# Nanobody mutations against a Streptomyces anti-sigma-factor antagonist

A tryptophan stood out on one helix of the target, an anti-sigma-factor antagonist from Streptomyces, with a tyrosine, a leucine and an aspartate nearby. A nanobody of 118 residues was modelled against this site, and each variant was compared with the incumbent, the best design up to that round. Every structure and binding outcome here was predicted by computation, and none was measured.

Target sequence: MISAVPSPDDAEPPAAVPVVAEFERSGCWVVQAQGALDSDTVDPLYLAMWQAAACHDVVVLDAGAVTFGDSSFLGLLIQVHQQTRLRIAAPGTALRRLFSMAGVDAVLECHPTLEEALAAPR

Starting binder: QVQLVESGGGLVQPGGSLRLSCAASGFTVSDYFMIWVRQAPGKGPEWIAYIRKSKIEFKDDSTKGRFTISRDNAKNTLYLQMTSLKPEDTALYYCARFSFDIGQPPYRGPGTQVTVSS

Computed backbone of the complex, before any changes:
Amino acid sequence: MISAVPSPDDAEPPAAVPVVAEFERSGCWVVQAQGALDSDTVDPLYLAMWQAAACHDVVVLDAGAVTFGDSSFLGLLIQVHQQTRLRIAAPGTALRRLFSMAGVDAVLECHPTLEEALAAPR
Amino acid sequence: QVQLVESGGGLVQPGGSLRLSCAASGFTVSDYFMIWVRQAPGKGPEWIAYIRKSKIEFKDDSTKGRFTISRDNAKNTLYLQMTSLKPEDTALYYCARFSFDIGQPPYRGPGTQVTVSS
Repeated sequence: MISAVPSPDDAEPPAAVPVVAEFERSGCWVVQAQGALDSDTVDPLYLAMWQAAACHDVVVLDAGAVTFGDSSFLGLLIQVHQQTRLRIAAPGTALRRLFSMAGVDAVLECHPTLEEALAAPR
Repeated sequence: QVQLVESGGGLVQPGGSLRLSCAASGFTVSDYFMIWVRQAPGKGPEWIAYIRKSKIEFKDDSTKGRFTISRDNAKNTLYLQMTSLKPEDTALYYCARFSFDIGQPPYRGPGTQVTVSS
């Protein structure tokens, strides 16, 4: 089909959700995210992370399946970082580039894998 | 000054209904990410549902089938219609305004108590 038909995501609920799972592991609360995270998609993740930060001392965002993030996603991370101990697990190249360009790579605690994020001291 | 004031809570029997209101001042509710949150005694806050532009989402299917979120732009007011209430719905209910664009902290109201008991 070559038509200019609107995306099914624009016309069809529910679209793929940005939060895959939440669970406790190794004394941390893990929020597993996926997909492209921007102002149109980030809301459920923000609420999951905000609630996790209000309830838990250490929150791990599993970012291994996140393909893109914008300023809305970054703003979410900064707010959660201010509320609790936030660890970012497995950020891909796009996210690491976002963090570097925003000057927050020294602020956000990033780990190459979920296992390393869970094992980190602090 | 931004303010949110909830009302409509009270004591209700299981199976009953309540309509909560969140009257806003100092900003236009239709321009923002507005959510309902509840907090039971001794527990952390739990977001229930949000409305942003025309998009509405619920955290859980257990509330989605019983609760409805809406807003009245003329009255600048957010609503939560609750039906088939259960004892586990007992909590302080409040609305909140969230914003990502400038990293502003969320604003919330003082809340309205909902108690579901025989």

Residues are numbered sequentially along each chain, without an antibody numbering scheme. The tryptophan, target W50, met binder V37 and P45 from the framework and F98 from CDR3. Binder F33, I35, W47, Y50 and F98 surrounded target L47, while binder R52 formed a salt bridge with target D43.

## Round 1: F33K and F100M

Binder F33 in CDR1 lay against target D43, Y46 and L47, and F100 in CDR3 against target V42, Y46 and S72. F33K with F100M left predicted binding about flat, and the starting design remained the incumbent.

K33 formed a salt bridge with target D43 but lost the hydrophobic contacts, and M100 found no lasting partner. The new charge pair may have offset the lost packing.

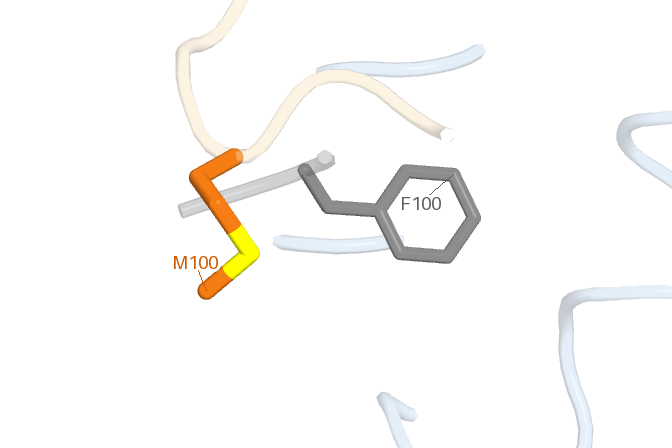
F100M, with the old binder laid onto the new pose, the old side chain gray and the new one orange; target residues, blue in close-ups, are too distant to be drawn. These views use one predicted model apiece and draw its polar contacts as dashes; a bond that most other predictions lack is treated as absent in the text.

## Round 2: F33I, R52S and F100V

The same phenylalanines were replaced along with R52 in CDR2, which paired with target D43 and hydrogen-bonded to the backbone of target S39. The variant's computed affinity fell far below the incumbent's.

No reliable pose emerged. Removing both rings and the salt bridge plausibly left too little to hold the binder in place.

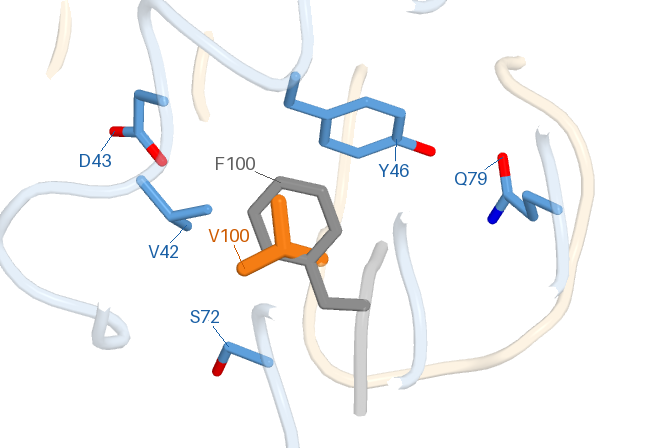
F100V with target V42, D43, Y46, S72 and Q79.

## Round 3: Y50I, F98I and F100L

Binder Y50 in CDR2 touched target D43 and L47, F98 touched target Y46, L47 and W50, and F100 also leaned on target Y46. The predicted verdict on making all three aliphatic was much worse binding.

The complex could not be placed with confidence. Lost aromatic surface was a possible cause, although no single mutation could be blamed.

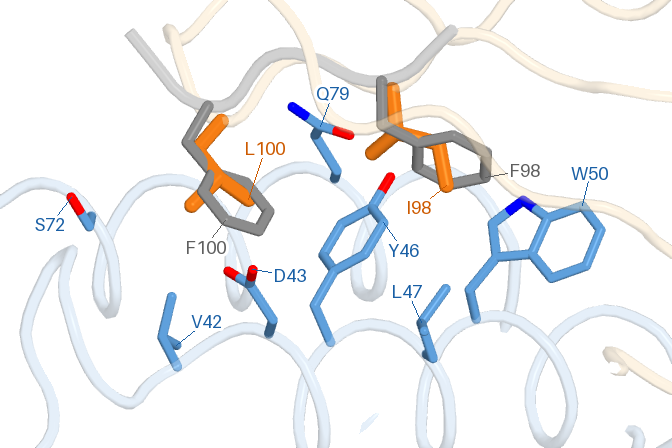
F100L and F98I with target residues including V42, Y46, L47 and W50.

## Round 4: F98L

Leucine replaced the binder ring that spanned target Y46, L47 and W50. With F98L, modelled binding improved, and the variant became the incumbent.

L98 kept target Y46 and W50 but released L47. Binder S99 and Q104 gained backbone hydrogen bonds to target Y46 and Q79, respectively, and F100 reached target L76, while binder K55 lost its bond to target D40. The smaller side chain may have let CDR3 settle closer.

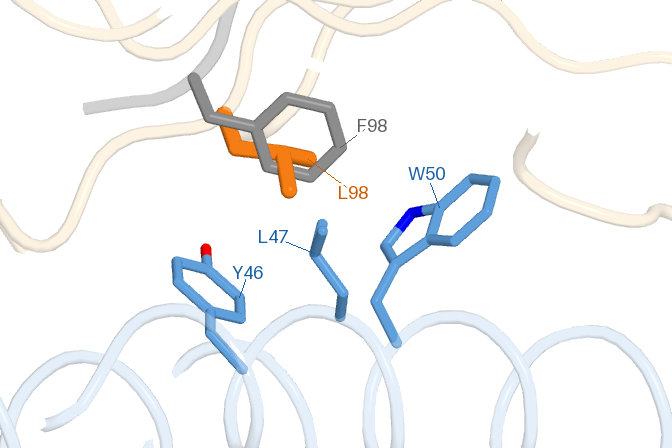
F98L with target Y46, L47 and W50.

## Round 5: F33L and F100Y

Binder F33 covered target D43, Y46 and L47, and F100 now met target V42, Y46, S72 and L76. The F33L, F100Y variant was predicted to bind more strongly than the incumbent, and both mutations were carried forward.

Y100 kept the ring's contacts and added a hydrogen bond to target D43. L33 retained target D43 and L47, and binder L98 now reached L47 too. Tyrosine's hydroxyl suits an aspartate at the edge of a hydrophobic patch, but its contribution was not isolated.

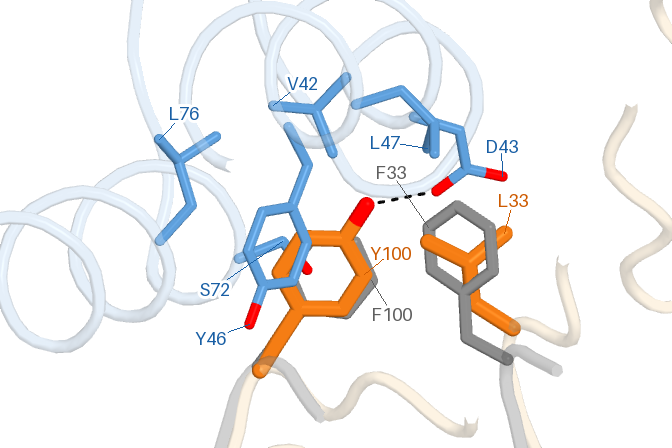
F100Y and F33L with target V42, D43, Y46, L47, S72 and L76.

## Round 6: Y50P and K59A

In CDR2, Y50 rested on target D43 and L47, and K59 hydrogen-bonded to target Q51. Y50P with K59A sent predicted binding sharply down.

P50 touched only target L47, and A59 made no stable contact. Binder I35 and L98 also came away from L47, suggesting that proline had disturbed the surrounding surface, though the missing hydrogen bond may have contributed.

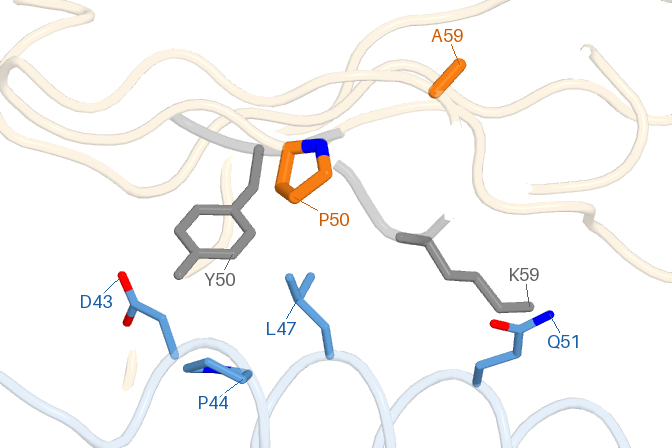
Y50P and K59A with target D43, P44, L47 and Q51.

## Round 7: L33V, Y50R and Y100H

Binder L33 and Y50 both contacted target D43 and L47, and Y100 hydrogen-bonded to D43 from beside target Y46. The variant's expected affinity decreased greatly relative to the incumbent.

The model gave no dependable pose. A shorter side chain and more polar replacements probably covered the hydrophobic patch poorly, whatever attraction arginine had for the aspartate.

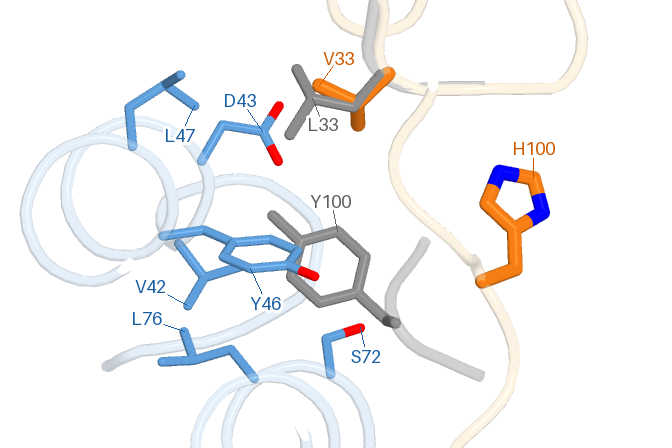
Y100H and L33V, laid onto the earlier design's pose, with target residues including D43, Y46 and L47.

## Round 8: D101S

Binder D101 in CDR3 made a backbone hydrogen bond to target Q79. The computed verdict on D101S was roughly steady binding, so the incumbent stayed.

S101 kept that bond, although binder K59 lost its own to target Q51. A contact made through the backbone presumably depended little on the side chain.

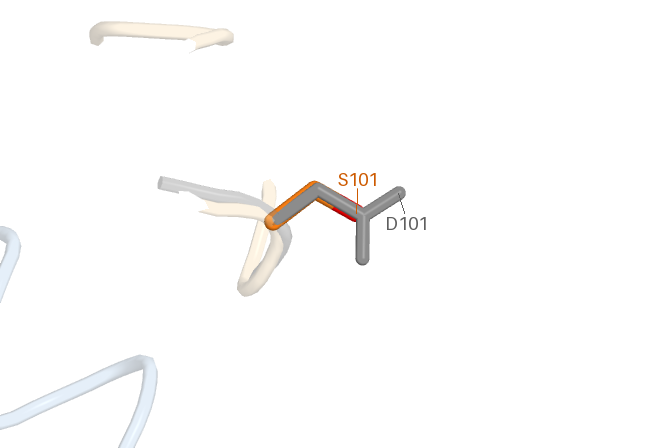
D101S, with no target residue near enough to be drawn.

## Round 9: I35Y and R52I

Binder I35 in CDR1 sat against target L47 and W50, while R52 engaged target S39 and D43. Under I35Y and R52I, predicted binding suffered badly.

There was no trustworthy pose to inspect. Tyrosine may have crowded a tight spot just as isoleucine removed the salt bridge.

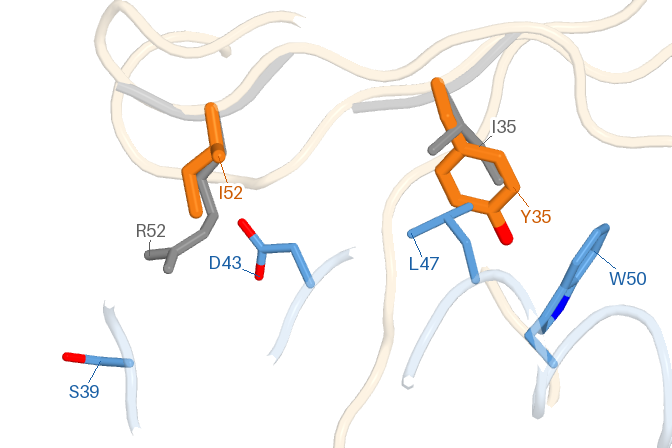
I35Y and R52I, laid onto the earlier design's pose, with target S39, D43, L47 and W50.

## Round 10: R52I

Binder R52, the partner of target S39 and D43, was now mutated alone. This variant's modelled binding was weaker than the incumbent's.

I52 only grazed target D43 and could supply neither charge nor a side-chain hydrogen bond, which likely explained the decline. The larger drop in round 9 suggested that I35Y had carried its own cost.

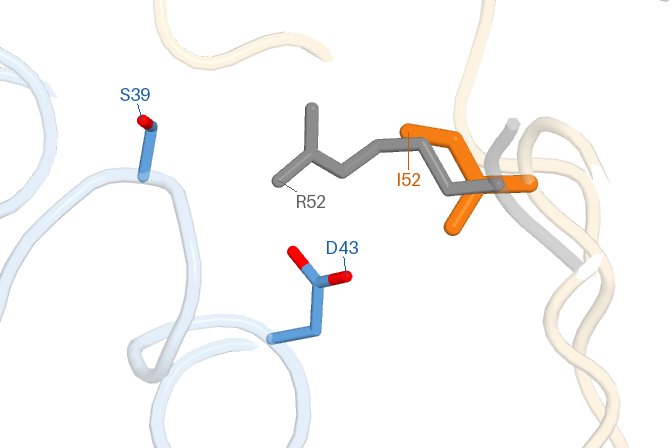
R52I with target S39 and D43.

## Round 11: Y50V, I102Y and P105L

Binder Y50 met target D43 and L47; in CDR3, I102 touched target I78 and P105 brushed target Q79. Together, the mutations took predicted binding far down.

V50 kept only target L47, Y102 lay against target G75 and I78, and L105 had no persistent contact. Binder L33 and L98 both lost target L47. As in round 6, removing the ring at binder position 50 may have loosened that cluster.

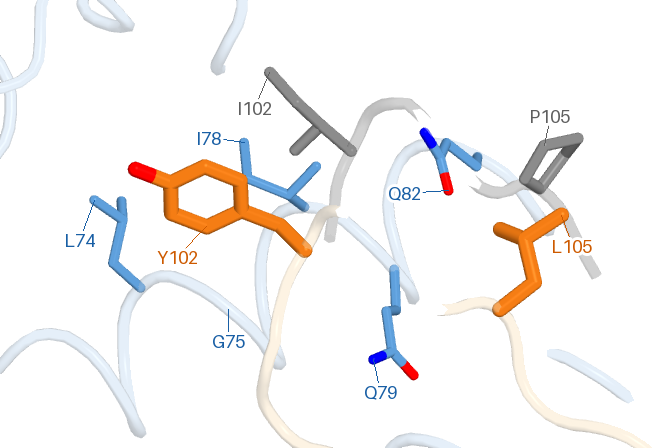
I102Y and P105L with target L74, G75, I78, Q79 and Q82.

## Round 12: K59R, L98F and P106D

Binder K59 hydrogen-bonded to target Q51, L98 contacted target Y46, L47 and W50, and P106 skimmed target W50, Q79 and Q83. The variant's computed affinity increased, and it became the incumbent with all three mutations.

R59 scarcely reached target Q51, the restored F98 met target Y46 and L47, and D106 had no regular partner. Elsewhere, binder P45 gained contact with target W50, Y100 settled against target D43, and I102 made a backbone hydrogen bond to target Q83. Other contacts, including binder I35 with target W50, disappeared. The mutated residues' own contacts did not explain the gain, which may have come from a rearranged CDR3.

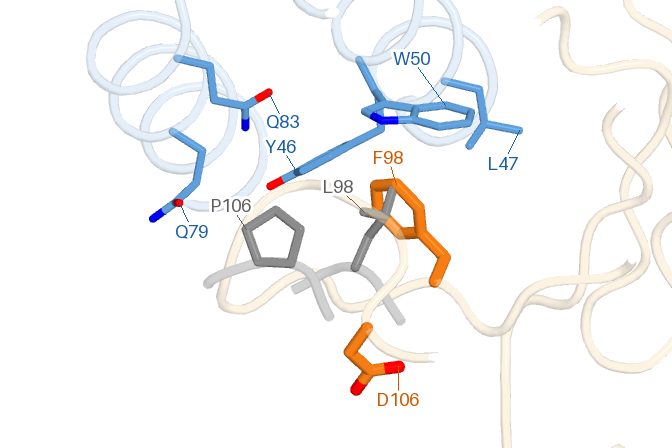
L98F and P106D with target Y46, L47, W50, Q79 and Q83.

## Round 13: D101S, Q104I and P105I

Binder D101 held its backbone bond to target Q79, and Q104 and P105 now both rested on target W50. The predicted verdict on these mutations was greatly worsened binding.

The pose shifted: S101 lost contact, I104 moved to target Q79, and I105 engaged target Y46 and W50. Binder F98 lost target L47, Y100 lost target Y46, and I102 lost its bond to target Q83. Since D101S had been tolerated earlier, the mutations at 104 and 105 were the likelier cause.

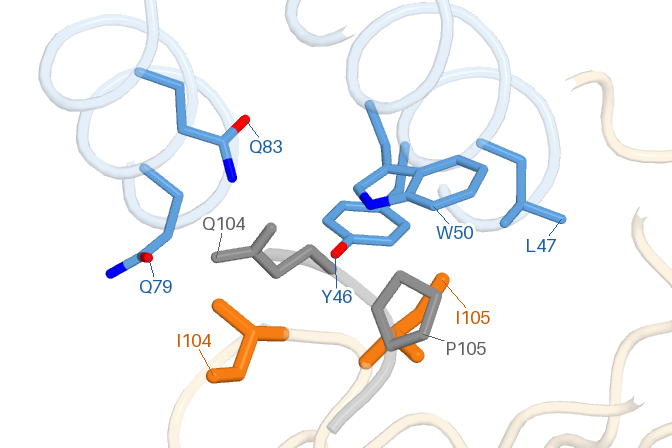
P105I and Q104I with target Y46, L47, W50, Q79 and Q83.

## Round 14: F98Y and G103R

Binder F98 lay on target Y46 and L47, while G103 lightly touched target Y46, W50, Q79 and Q83. With F98Y and G103R, expected binding suffered.

Y98 kept the same partners, R103 met target G75 and Q79, and binder Q104 gained a hydrogen bond to target Q83. However, binder D101 and I102 lost their backbone bonds. A large residue in place of glycine may have displaced the loop, though the added hydroxyl could also have mattered.

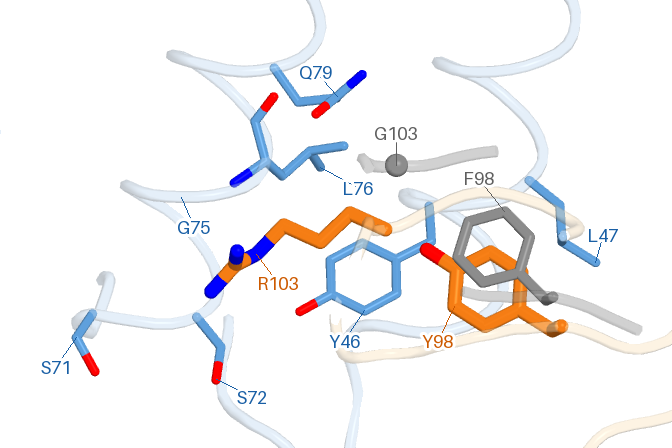
G103R and F98Y with target residues including Y46, L47, G75 and Q79.

## Round 15: L33D, I102V and G103N

Binder L33 contacted target D43 and L47, I102 bonded through its backbone to target Q83, and G103 sat near target Y46 and Q79. This variant was predicted to bind far more weakly than the incumbent.

D33 put a negative charge close to target D43, making repulsion a likely contributor. V102 lost the backbone bond and merely brushed target Q79, while N103 pressed against target Y46 and Q79.

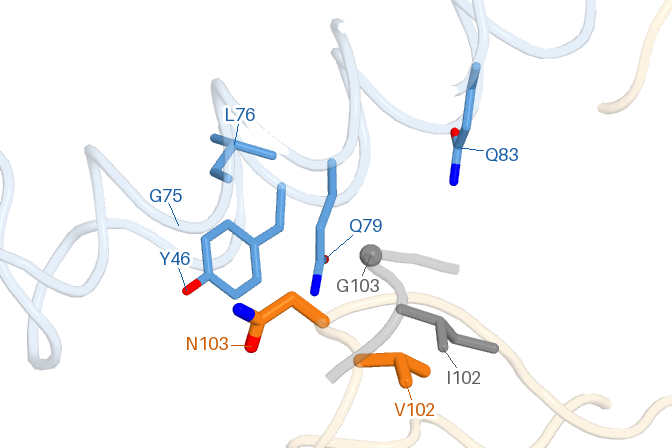
G103N and I102V with target Y46, G75, L76, Q79 and Q83.

## Round 16: F98I

Isoleucine replaced the binder ring lying against target Y46 and L47. F98I alone brought modelled binding steeply down.

I98 kept both partners, and binder S99 and Q104 gained backbone bonds to target Y46. However, binder Y100 lost its packing against target D43, Q104 left target W50, and K55 released target D40. Leucine had helped here in an earlier background, so isoleucine's branching next to the backbone seemed a likelier problem than its size.

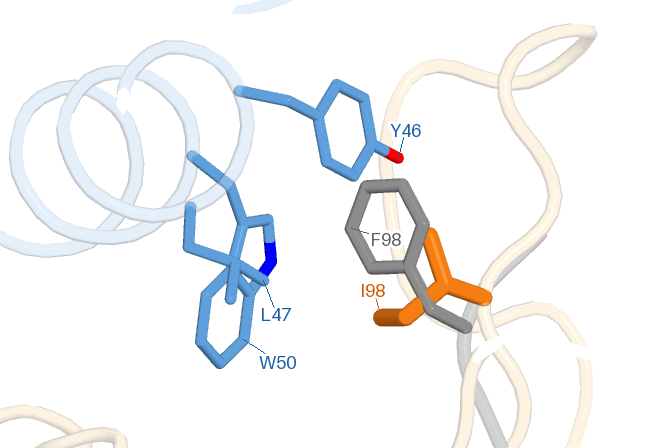
F98I with target Y46, L47 and W50.

## Round 17: D101G and I102T

Binder D101 and I102 made backbone hydrogen bonds to target Q79 and Q83, respectively. The variant's predicted affinity roughly matched that of the incumbent, which was retained.

G101 and T102 preserved both bonds, again suggesting that the backbone did most of the work here.

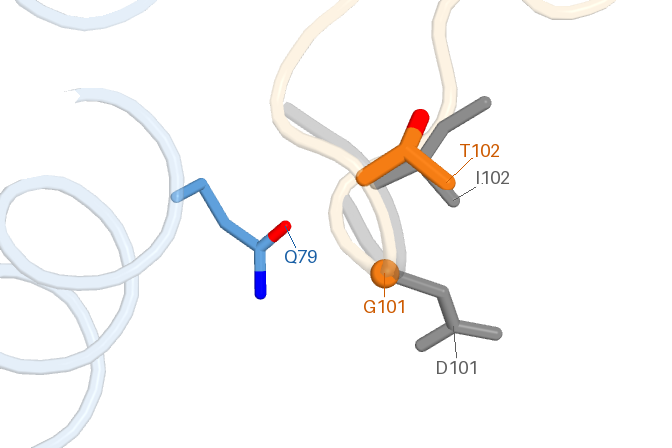
I102T and D101G with target Q79.

## The final design and what the target wants

The round 12 variant was the best overall and was predicted to bind far better than the start. It carried F33L, K59R, F100Y and P106D, with position 98 back at phenylalanine.

Final binder: QVQLVESGGGLVQPGGSLRLSCAASGFTVSDYLMIWVRQAPGKGPEWIAYIRKSKIEFRDDSTKGRFTISRDNAKNTLYLQMTSLKPEDTALYYCARFSYDIGQPDYRGPGTQVTVSS

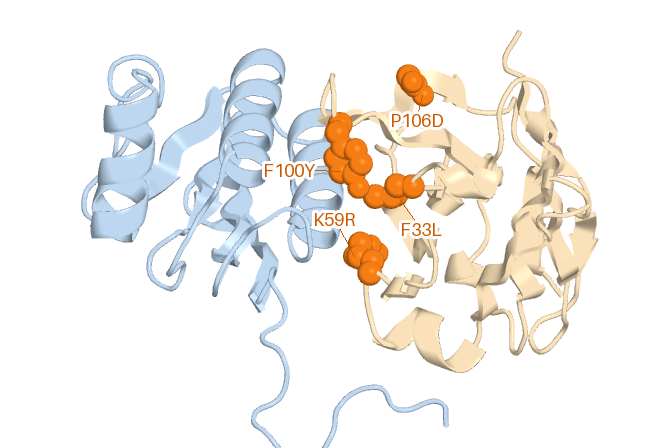
The whole final complex, with the target pale blue, the binder pale orange and the side chains that differ from the start as orange spheres.

The predictions favored hydrophobic cover for target Y46, L47 and W50, together with polar partners for target D43. On the binder, that meant leucine at 33, isoleucine at 35, tyrosine at 50, and phenylalanine or leucine at 98, depending on the background. Binder R52 supplied the salt bridge to the aspartate, and Y100 combined ring packing with a hydrogen bond to it. Framework V37, P45 and W47 also lined the interface but were never varied.

In CDR3, the models favored keeping G103 small and Q104 and P105 against target W50. Positions 101 and 102 tolerated other side chains where their backbone bonds to target Q79 and Q83 survived.

The clearest predicted penalties came from isoleucine at binder position 98 or 52, each tested alone. Combined mutations also argued, less directly, against an acid at 33, a bulky ring at 35, and losing the tyrosine at 50.